The target is a response regulatory domain-containing protein from Alphaproteobacteria, and the binder is a nanobody, numbered sequentially along its chain. The structures and binding effects described here are all predictions, with no measurements behind them.

Target sequence: MQIGVERSKAVDQRRVFVVDDDEITRAALQFMLHDKIETHELATPEEAFAGGVDGLKPHVALLGASFLKLKGPTLIGEFAAHFPDVRILIVCDKHDWPTAVEGIKAGAQGALLKPLTLEAVRKKVDTILRRCGAPPIVQRSVRK

Starting design: EVQLVESGGGLVQAGGSLRLSCVASGITLDDDLMAWYRQPPGNERDWVATIFDGLPSYADSVKGRFTVSRDNAKNTLYLQMNSLEPEDTATYYCWDGPSRIWGQGTLVTVSS

The two are predicted to dock like this:
Amino acid sequence: MQIGVERSKAVDQRRVFVVDDDEITRAALQFMLHDKIETHELATPEEAFAGGVDGLKPHVALLGASFLKLKGPTLIGEFAAHFPDVRILIVCDKHDWPTAVEGIKAGAQGALLKPLTLEAVRKKVDTILRRCGAPPIVQRSVRK
Amino acid sequence: EVQLVESGGGLVQAGGSLRLSCVASGITLDDDLMAWYRQPPGNERDWVATIFDGLPSYADSVKGRFTVSRDNAKNTLYLQMNSLEPEDTATYYCWDGPSRIWGQGTLVTVSS
């Protein structure tokens, strides 16, 4: 007896898709977020577009810069077409920053710069969610 | 509700300078993505500059003349524009990446 109740019972339907061809980066991001927000790993954009995780739609997509280098900045528009409400953060190192800028010009909402840290990743995702009107995943504990 | 309000535009002679300000409300600015765009009369909106985690990026047409900066204590994004040319005439817009919100724009006119 299969029960998909955990997804249908969630009052918070926020989701993060981690779309990166680097298994280590993908796993690290999933690990940093999984206990705070529903997070799914996808190896390619095509996997996400093909209904990847049971037709679920992300609020935030963490997109590896390698895909922008391969497919060009029009990939950002493809994500928006498949997921009209998605916010895109480009995952890159400093060497790929020019590629990330092209993605930003095409409509991405920010970036995650390597090396990745748990607090930085959660903060960037939280900022995106907060400004979309969604509840924060992490309470900010800066001064009182 | 996120709001962005630009100011500092005006009429300036070629070779002159202006500093544009974009004051944010409804958010507290930090190191997240913000940008300046401009729309020349009768043309489409063009990217000018981006700032993210202290890393600025510029369109080739403004490199060396324009400087984007952010003062989080004043909740304000700046665009310092030096060596202005008539081709810089446009309405300048502030943009916040995470919220996708635009400001209302501030007009810069550069006379020859």

The nanobody begins against a mostly helical face of the target. Its F52, W47 and L33 cover a greasy patch that includes the target's W97, V101, I104 and L113. Its D30, D32, D53 and D96 form salt bridges with the target's K123, K124 and R131. Every swap below is in the nanobody, and each design is compared with the current lead, initially this one.

What does P98I do in CDR3?

Result: Predicted affinity is lower. Proline lies against the target's T127, I128 and R131, with a backbone hydrogen bond to R87. The isoleucine design cannot be placed reliably, so its contacts offer no explanation.

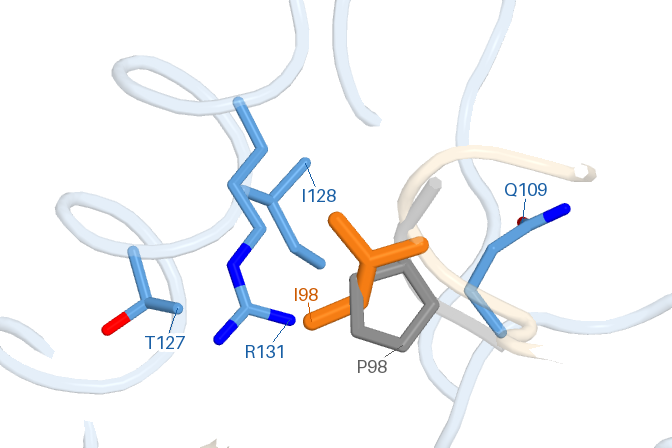
P98I beside the target's T127, I128 and R131, with the old side chain gray, the new one orange and target residues blue. Only one of the repeated predictions is pictured each time, with dashes for its possible hydrogen bonds; the text goes by what most predictions agree on, which may be fewer bonds.

How about leucine instead, P98L?

Result: This too is predicted to diminish binding, and again the pose is uncertain. In this starting context, a larger greasy side chain alone seems a poor substitute for proline.

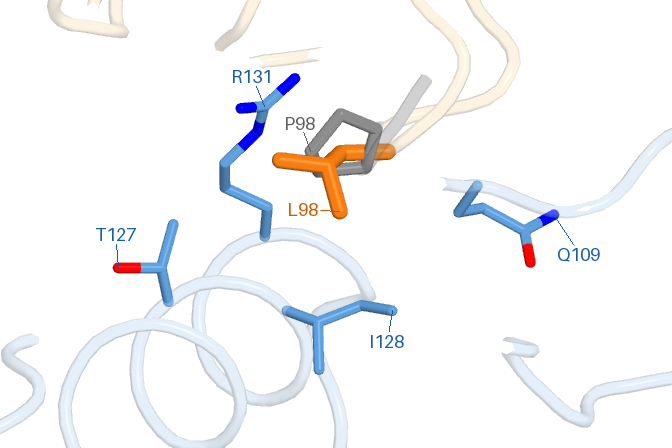
P98L with the target's Q109, T127, I128 and R131.

What happens with D96T, also in CDR3?

Result: The design is less likely to bind, by the model, and has no dependable pose. Neutral threonine cannot reproduce the aspartate's salt bridge to the target's R131, a plausible cost at this stage.

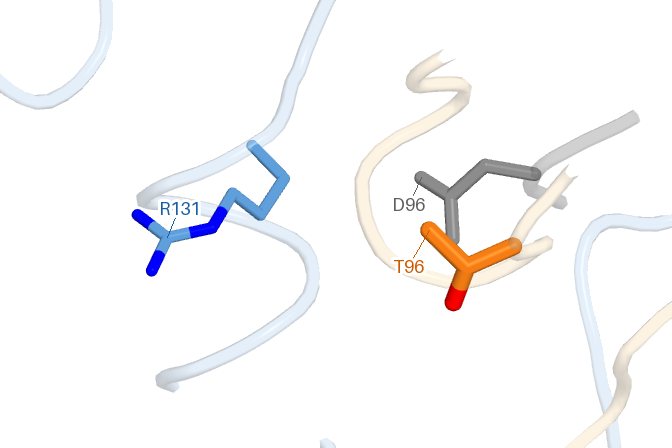
D96T next to the target's R131.

What does P56T bring to CDR2?

Result: Predicted affinity is higher, making this the current lead. Proline has no lasting target contact, and threonine only grazes the target's W97. The neighboring L55, however, now meets the target's L113, so removing the rigid ring may let the loop settle.

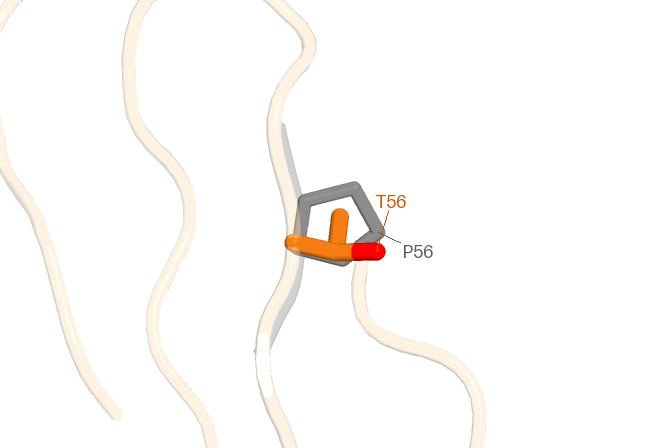
P56T, with no target residue near enough to draw.

How does T28N + D32S + D53T + D96L fare?

Result: The combination is computed to be strongly unfavorable, with no trustworthy pose. It removes three acids that pair with the target's K124 and R131, and alters T28, whose backbone bonds to R131. Lost charge pairing is a likely cause, though no swap is isolated.

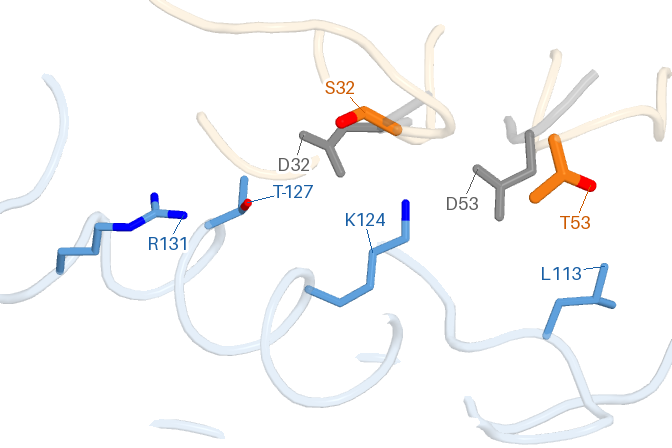
D32S and D53T with the target's L113, K124, T127 and R131.

What comes of S57A in CDR2?

Result: It is predicted to boost binding and joins the current lead. Alanine gives up serine's hydrogen bond to the target's W97 but still rests on V101. The binder's T50 and T56 backbone now engage that tryptophan, and D31 pairs with the target's K124, although F52 leaves L113. A small nonpolar group seems to suit this greasy spot.

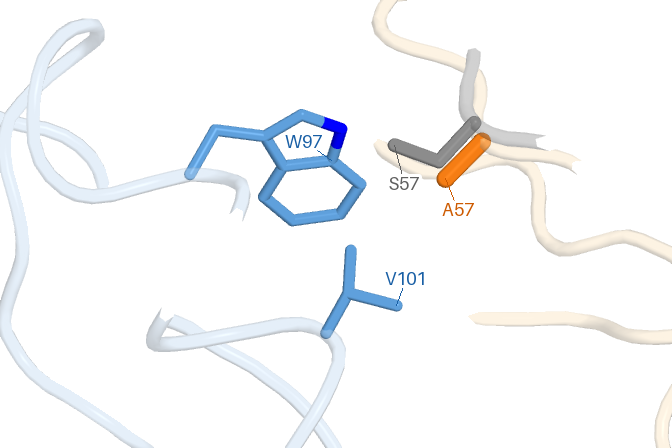
S57A beside the target's W97 and V101.

And D31F + T50P + D53N + P98R?

Result: Predicted affinity is far lower, and the model finds no convincing placement. D31's salt bridge to the target's K124 is removed, arginine arrives where proline touched the positive R131, and another proline replaces T50, which lay against the target's W97 and I104. Any of these could contribute.

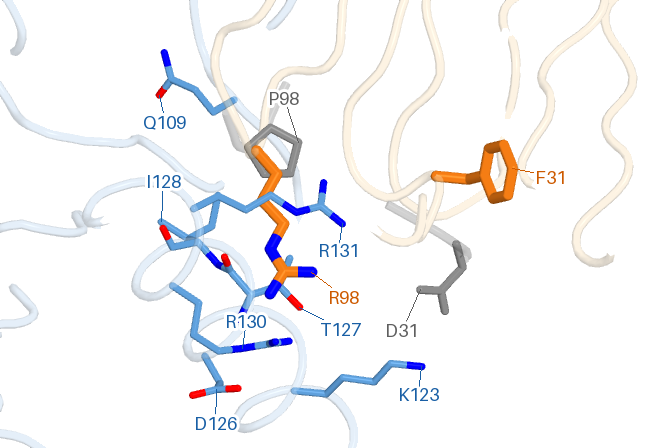
P98R and D31F laid onto the earlier design's pose, near the target's K123, T127, I128 and R131.

What follows from F52D + P98M?

Result: The pair is computed to be favorable and becomes the current lead. Phenylalanine's contacts with the target's W97, A111 and K124 give way to an aspartate that bonds to the A111 backbone and pairs with K124, which the binder's D31 and D32 release. Flexible methionine lies along the target's K124 and R131. The credit cannot be divided between the swaps.

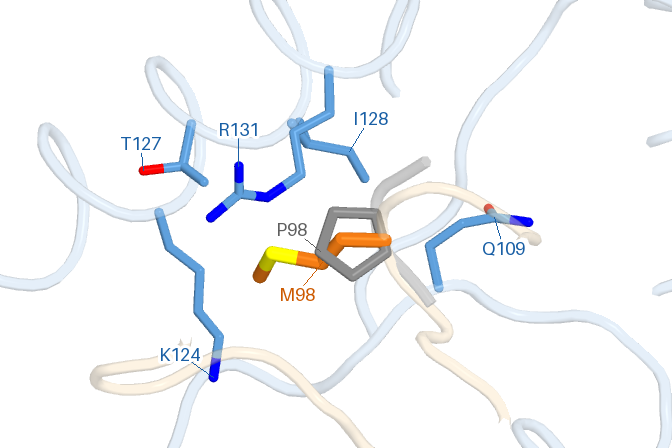
P98M among the target's K124, T127, I128 and R131.

What does reversing a CDR1 charge with D30K do?

Result: Predicted affinity is essentially unchanged, so the swap is left behind. D30 has no regular partner by now. Lysine sits near the target's like-charged K123, but perhaps has room to avoid much repulsion.

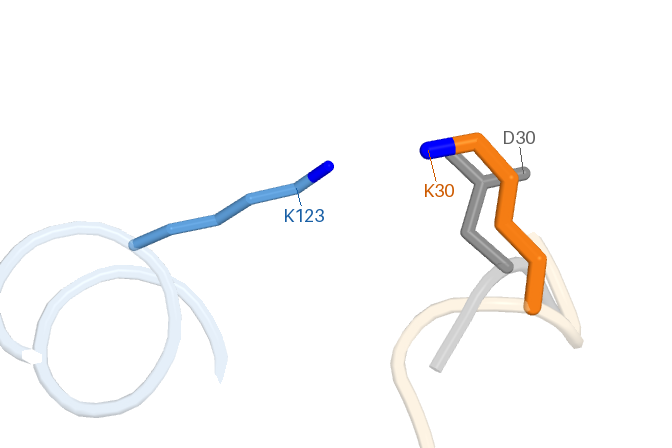
D30K near the target's K123.

How does I27A + D53R + L55V + R100G turn out?

Result: It is much less likely to bind, by the model, and its position is unresolved. Arginine replaces an acid paired with the target's K124, while valine shortens a leucine touching the target's W97 and L113. Both are plausible costs, but the trimming of I27 and R100 may matter too.

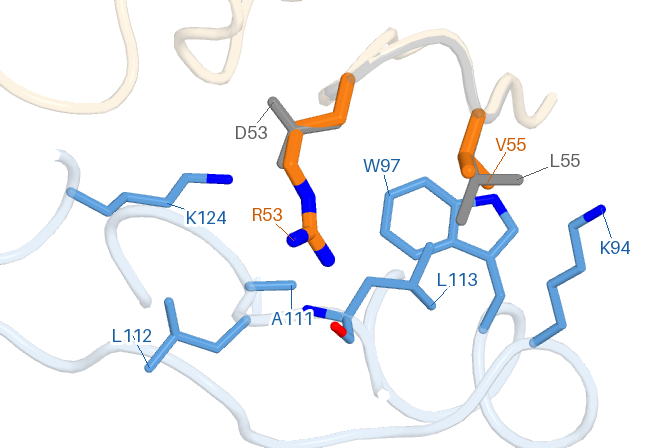
D53R and L55V laid onto the earlier design's pose, with the target's W97, L113 and K124.

What about D32T + A57G?

Result: These swaps are predicted to diminish binding. Threonine merely brushes the target's R131, where aspartate now makes a salt bridge, and glycine loses alanine's contact with V101. New links from the binder's D96 to R131 and M98 to I128 apparently fail to compensate.

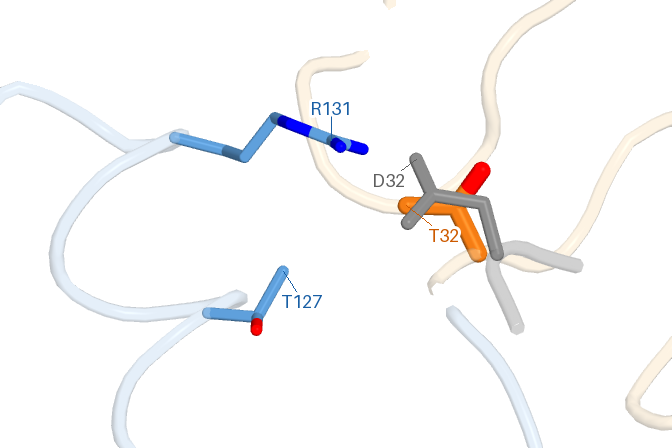
D32T beside the target's T127 and R131.

What does one added methyl group, G97A, do in CDR3?

Result: Predicted affinity is higher, and the current lead takes the swap. Glycine hardly reaches the target's Q109, whereas alanine nestles against it, and the binder's S99 gains a hydrogen bond to R131. The methyl may fill a small gap while steadying the loop.

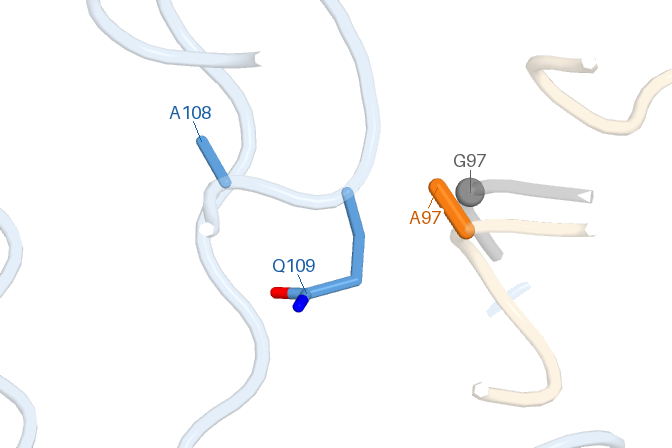
G97A with the target's A108 and Q109.

Where does L33V + G54D + M98I + S99D take the design?

Result: The set is computed to be favorable, and all four swaps carry forward. Valine keeps leucine's contacts with the target's I104 and G110, and the binder's W95 now reaches I104 too. D99 turns a hydrogen bond with R131 into a salt bridge, while D54 finds no steady partner. I98 touches fewer target residues than methionine but retains I128 and R131. The binder's D52 loses its bond to A111, and D53 its bridge to K124.

No swap earns the credit alone. Still, isoleucine at 98 was computed to be unfavorable in the starting design, so its surroundings seem to matter.

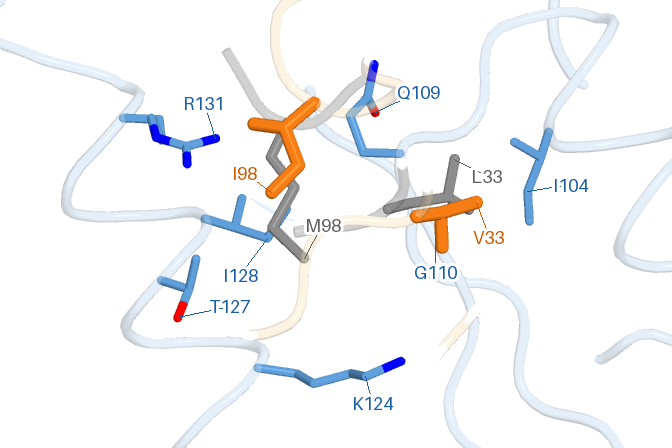
M98I and L33V with the target's I104, G110, I128 and R131.

What does T56V change in CDR2?

Result: It is computed to be about neutral and is not kept. The similarly shaped valine loses the backbone hydrogen bond to the target's W97, perhaps offset by the binder's T50 meeting W97 and V101, and L55 meeting K94.

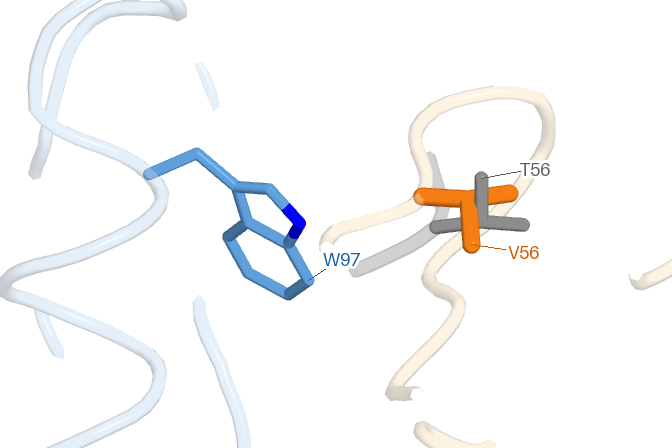
T56V beside the target's W97.

What about a longer acid in CDR1, D32E?

Result: Predicted affinity holds about level, and D32 stays. Both side chains form a salt bridge with the target's R131, suggesting that charge matters more here than exact length.

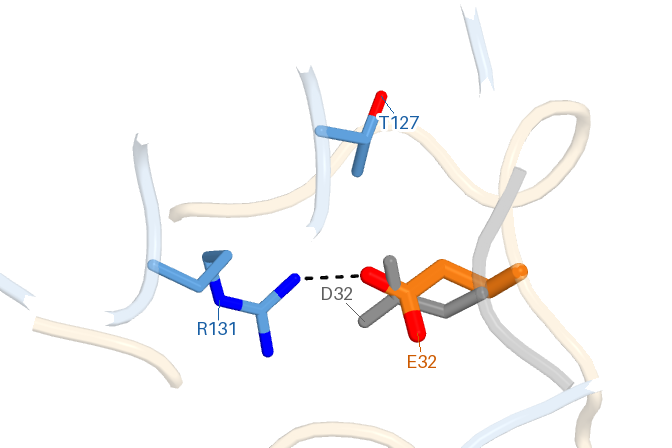
D32E with the target's T127 and R131.

What happens with A97W in CDR3?

Result: This is predicted to diminish binding sharply. Alanine touches only the target's Q109, while tryptophan also spreads over I104, K105 and G107. Yet the binder's W95 loses I104, so the big ring may crowd a space that suits a methyl. More contact need not mean a better fit.

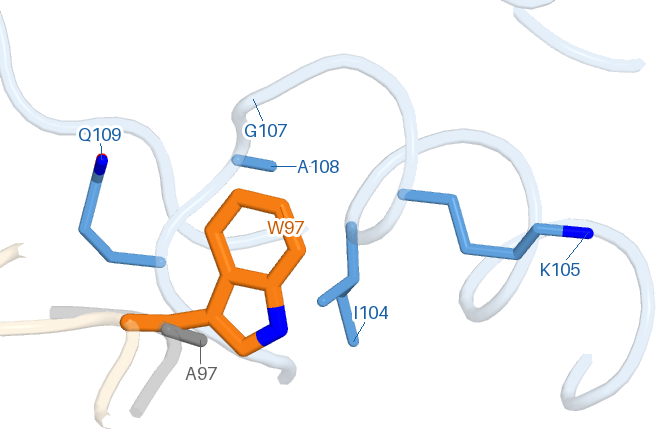
A97W among the target's I104, K105, G107 and Q109.

And two aromatic swaps in CDR1, D32Y + V33Y?

Result: Predicted affinity is much lower. Y32 forfeits the salt bridge to the target's R131 and finds no stable replacement, while Y33 adds Q109 to valine's contacts with I104 and G110. Lost charge, extra bulk or both could be responsible.

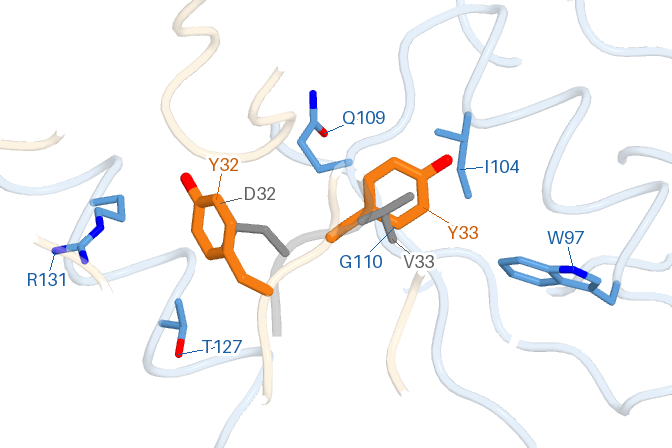
V33Y and D32Y near the target's I104, Q109, G110 and R131.

The best design overall carries L33V + F52D + G54D + P56T + S57A + G97A + P98I + S99D. Its interface is modelled with confidence, and its predicted affinity is far higher than the starting design's.

Final design: EVQLVESGGGLVQAGGSLRLSCVASGITLDDDVMAWYRQPPGNERDWVATIDDDLTAYADSVKGRFTVSRDNAKNTLYLQMNSLEPEDTATYYCWDAIDRIWGQGTLVTVSS

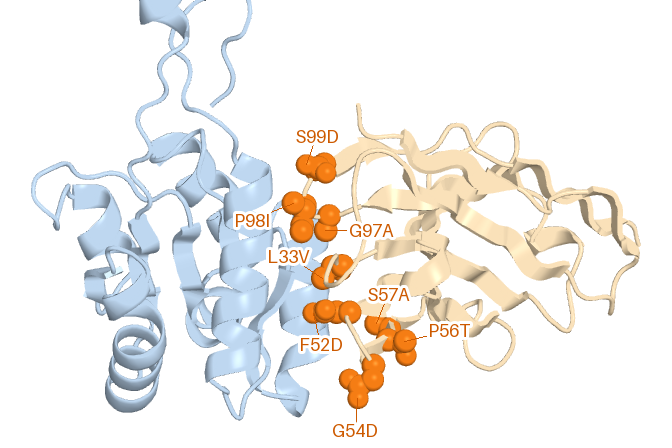
The final complex, with the target pale blue, the binder pale orange and side chains that differ from the start as orange spheres.

For this target, the predictions favor acids facing its positive helix: the binder's D31 at K123, D52 at K124, and D32 and D99 at R131, with glutamate serving about equally at 32. They also favor nonpolar cover for the neighboring patch, with the binder's L55 on the target's W97 and L113, W47 and A57 on V101, and V33 and W95 on I104. Alanine suits binder positions 57 and 97, threonine or valine suits 56, and I98 fits against the target's I128 and R131 in the final context.

The predictions weigh against a large ring at binder position 97 and, less clearly because the swaps came in groups, against stripping acids that pair with K124 or R131 or putting arginines in front of those target residues.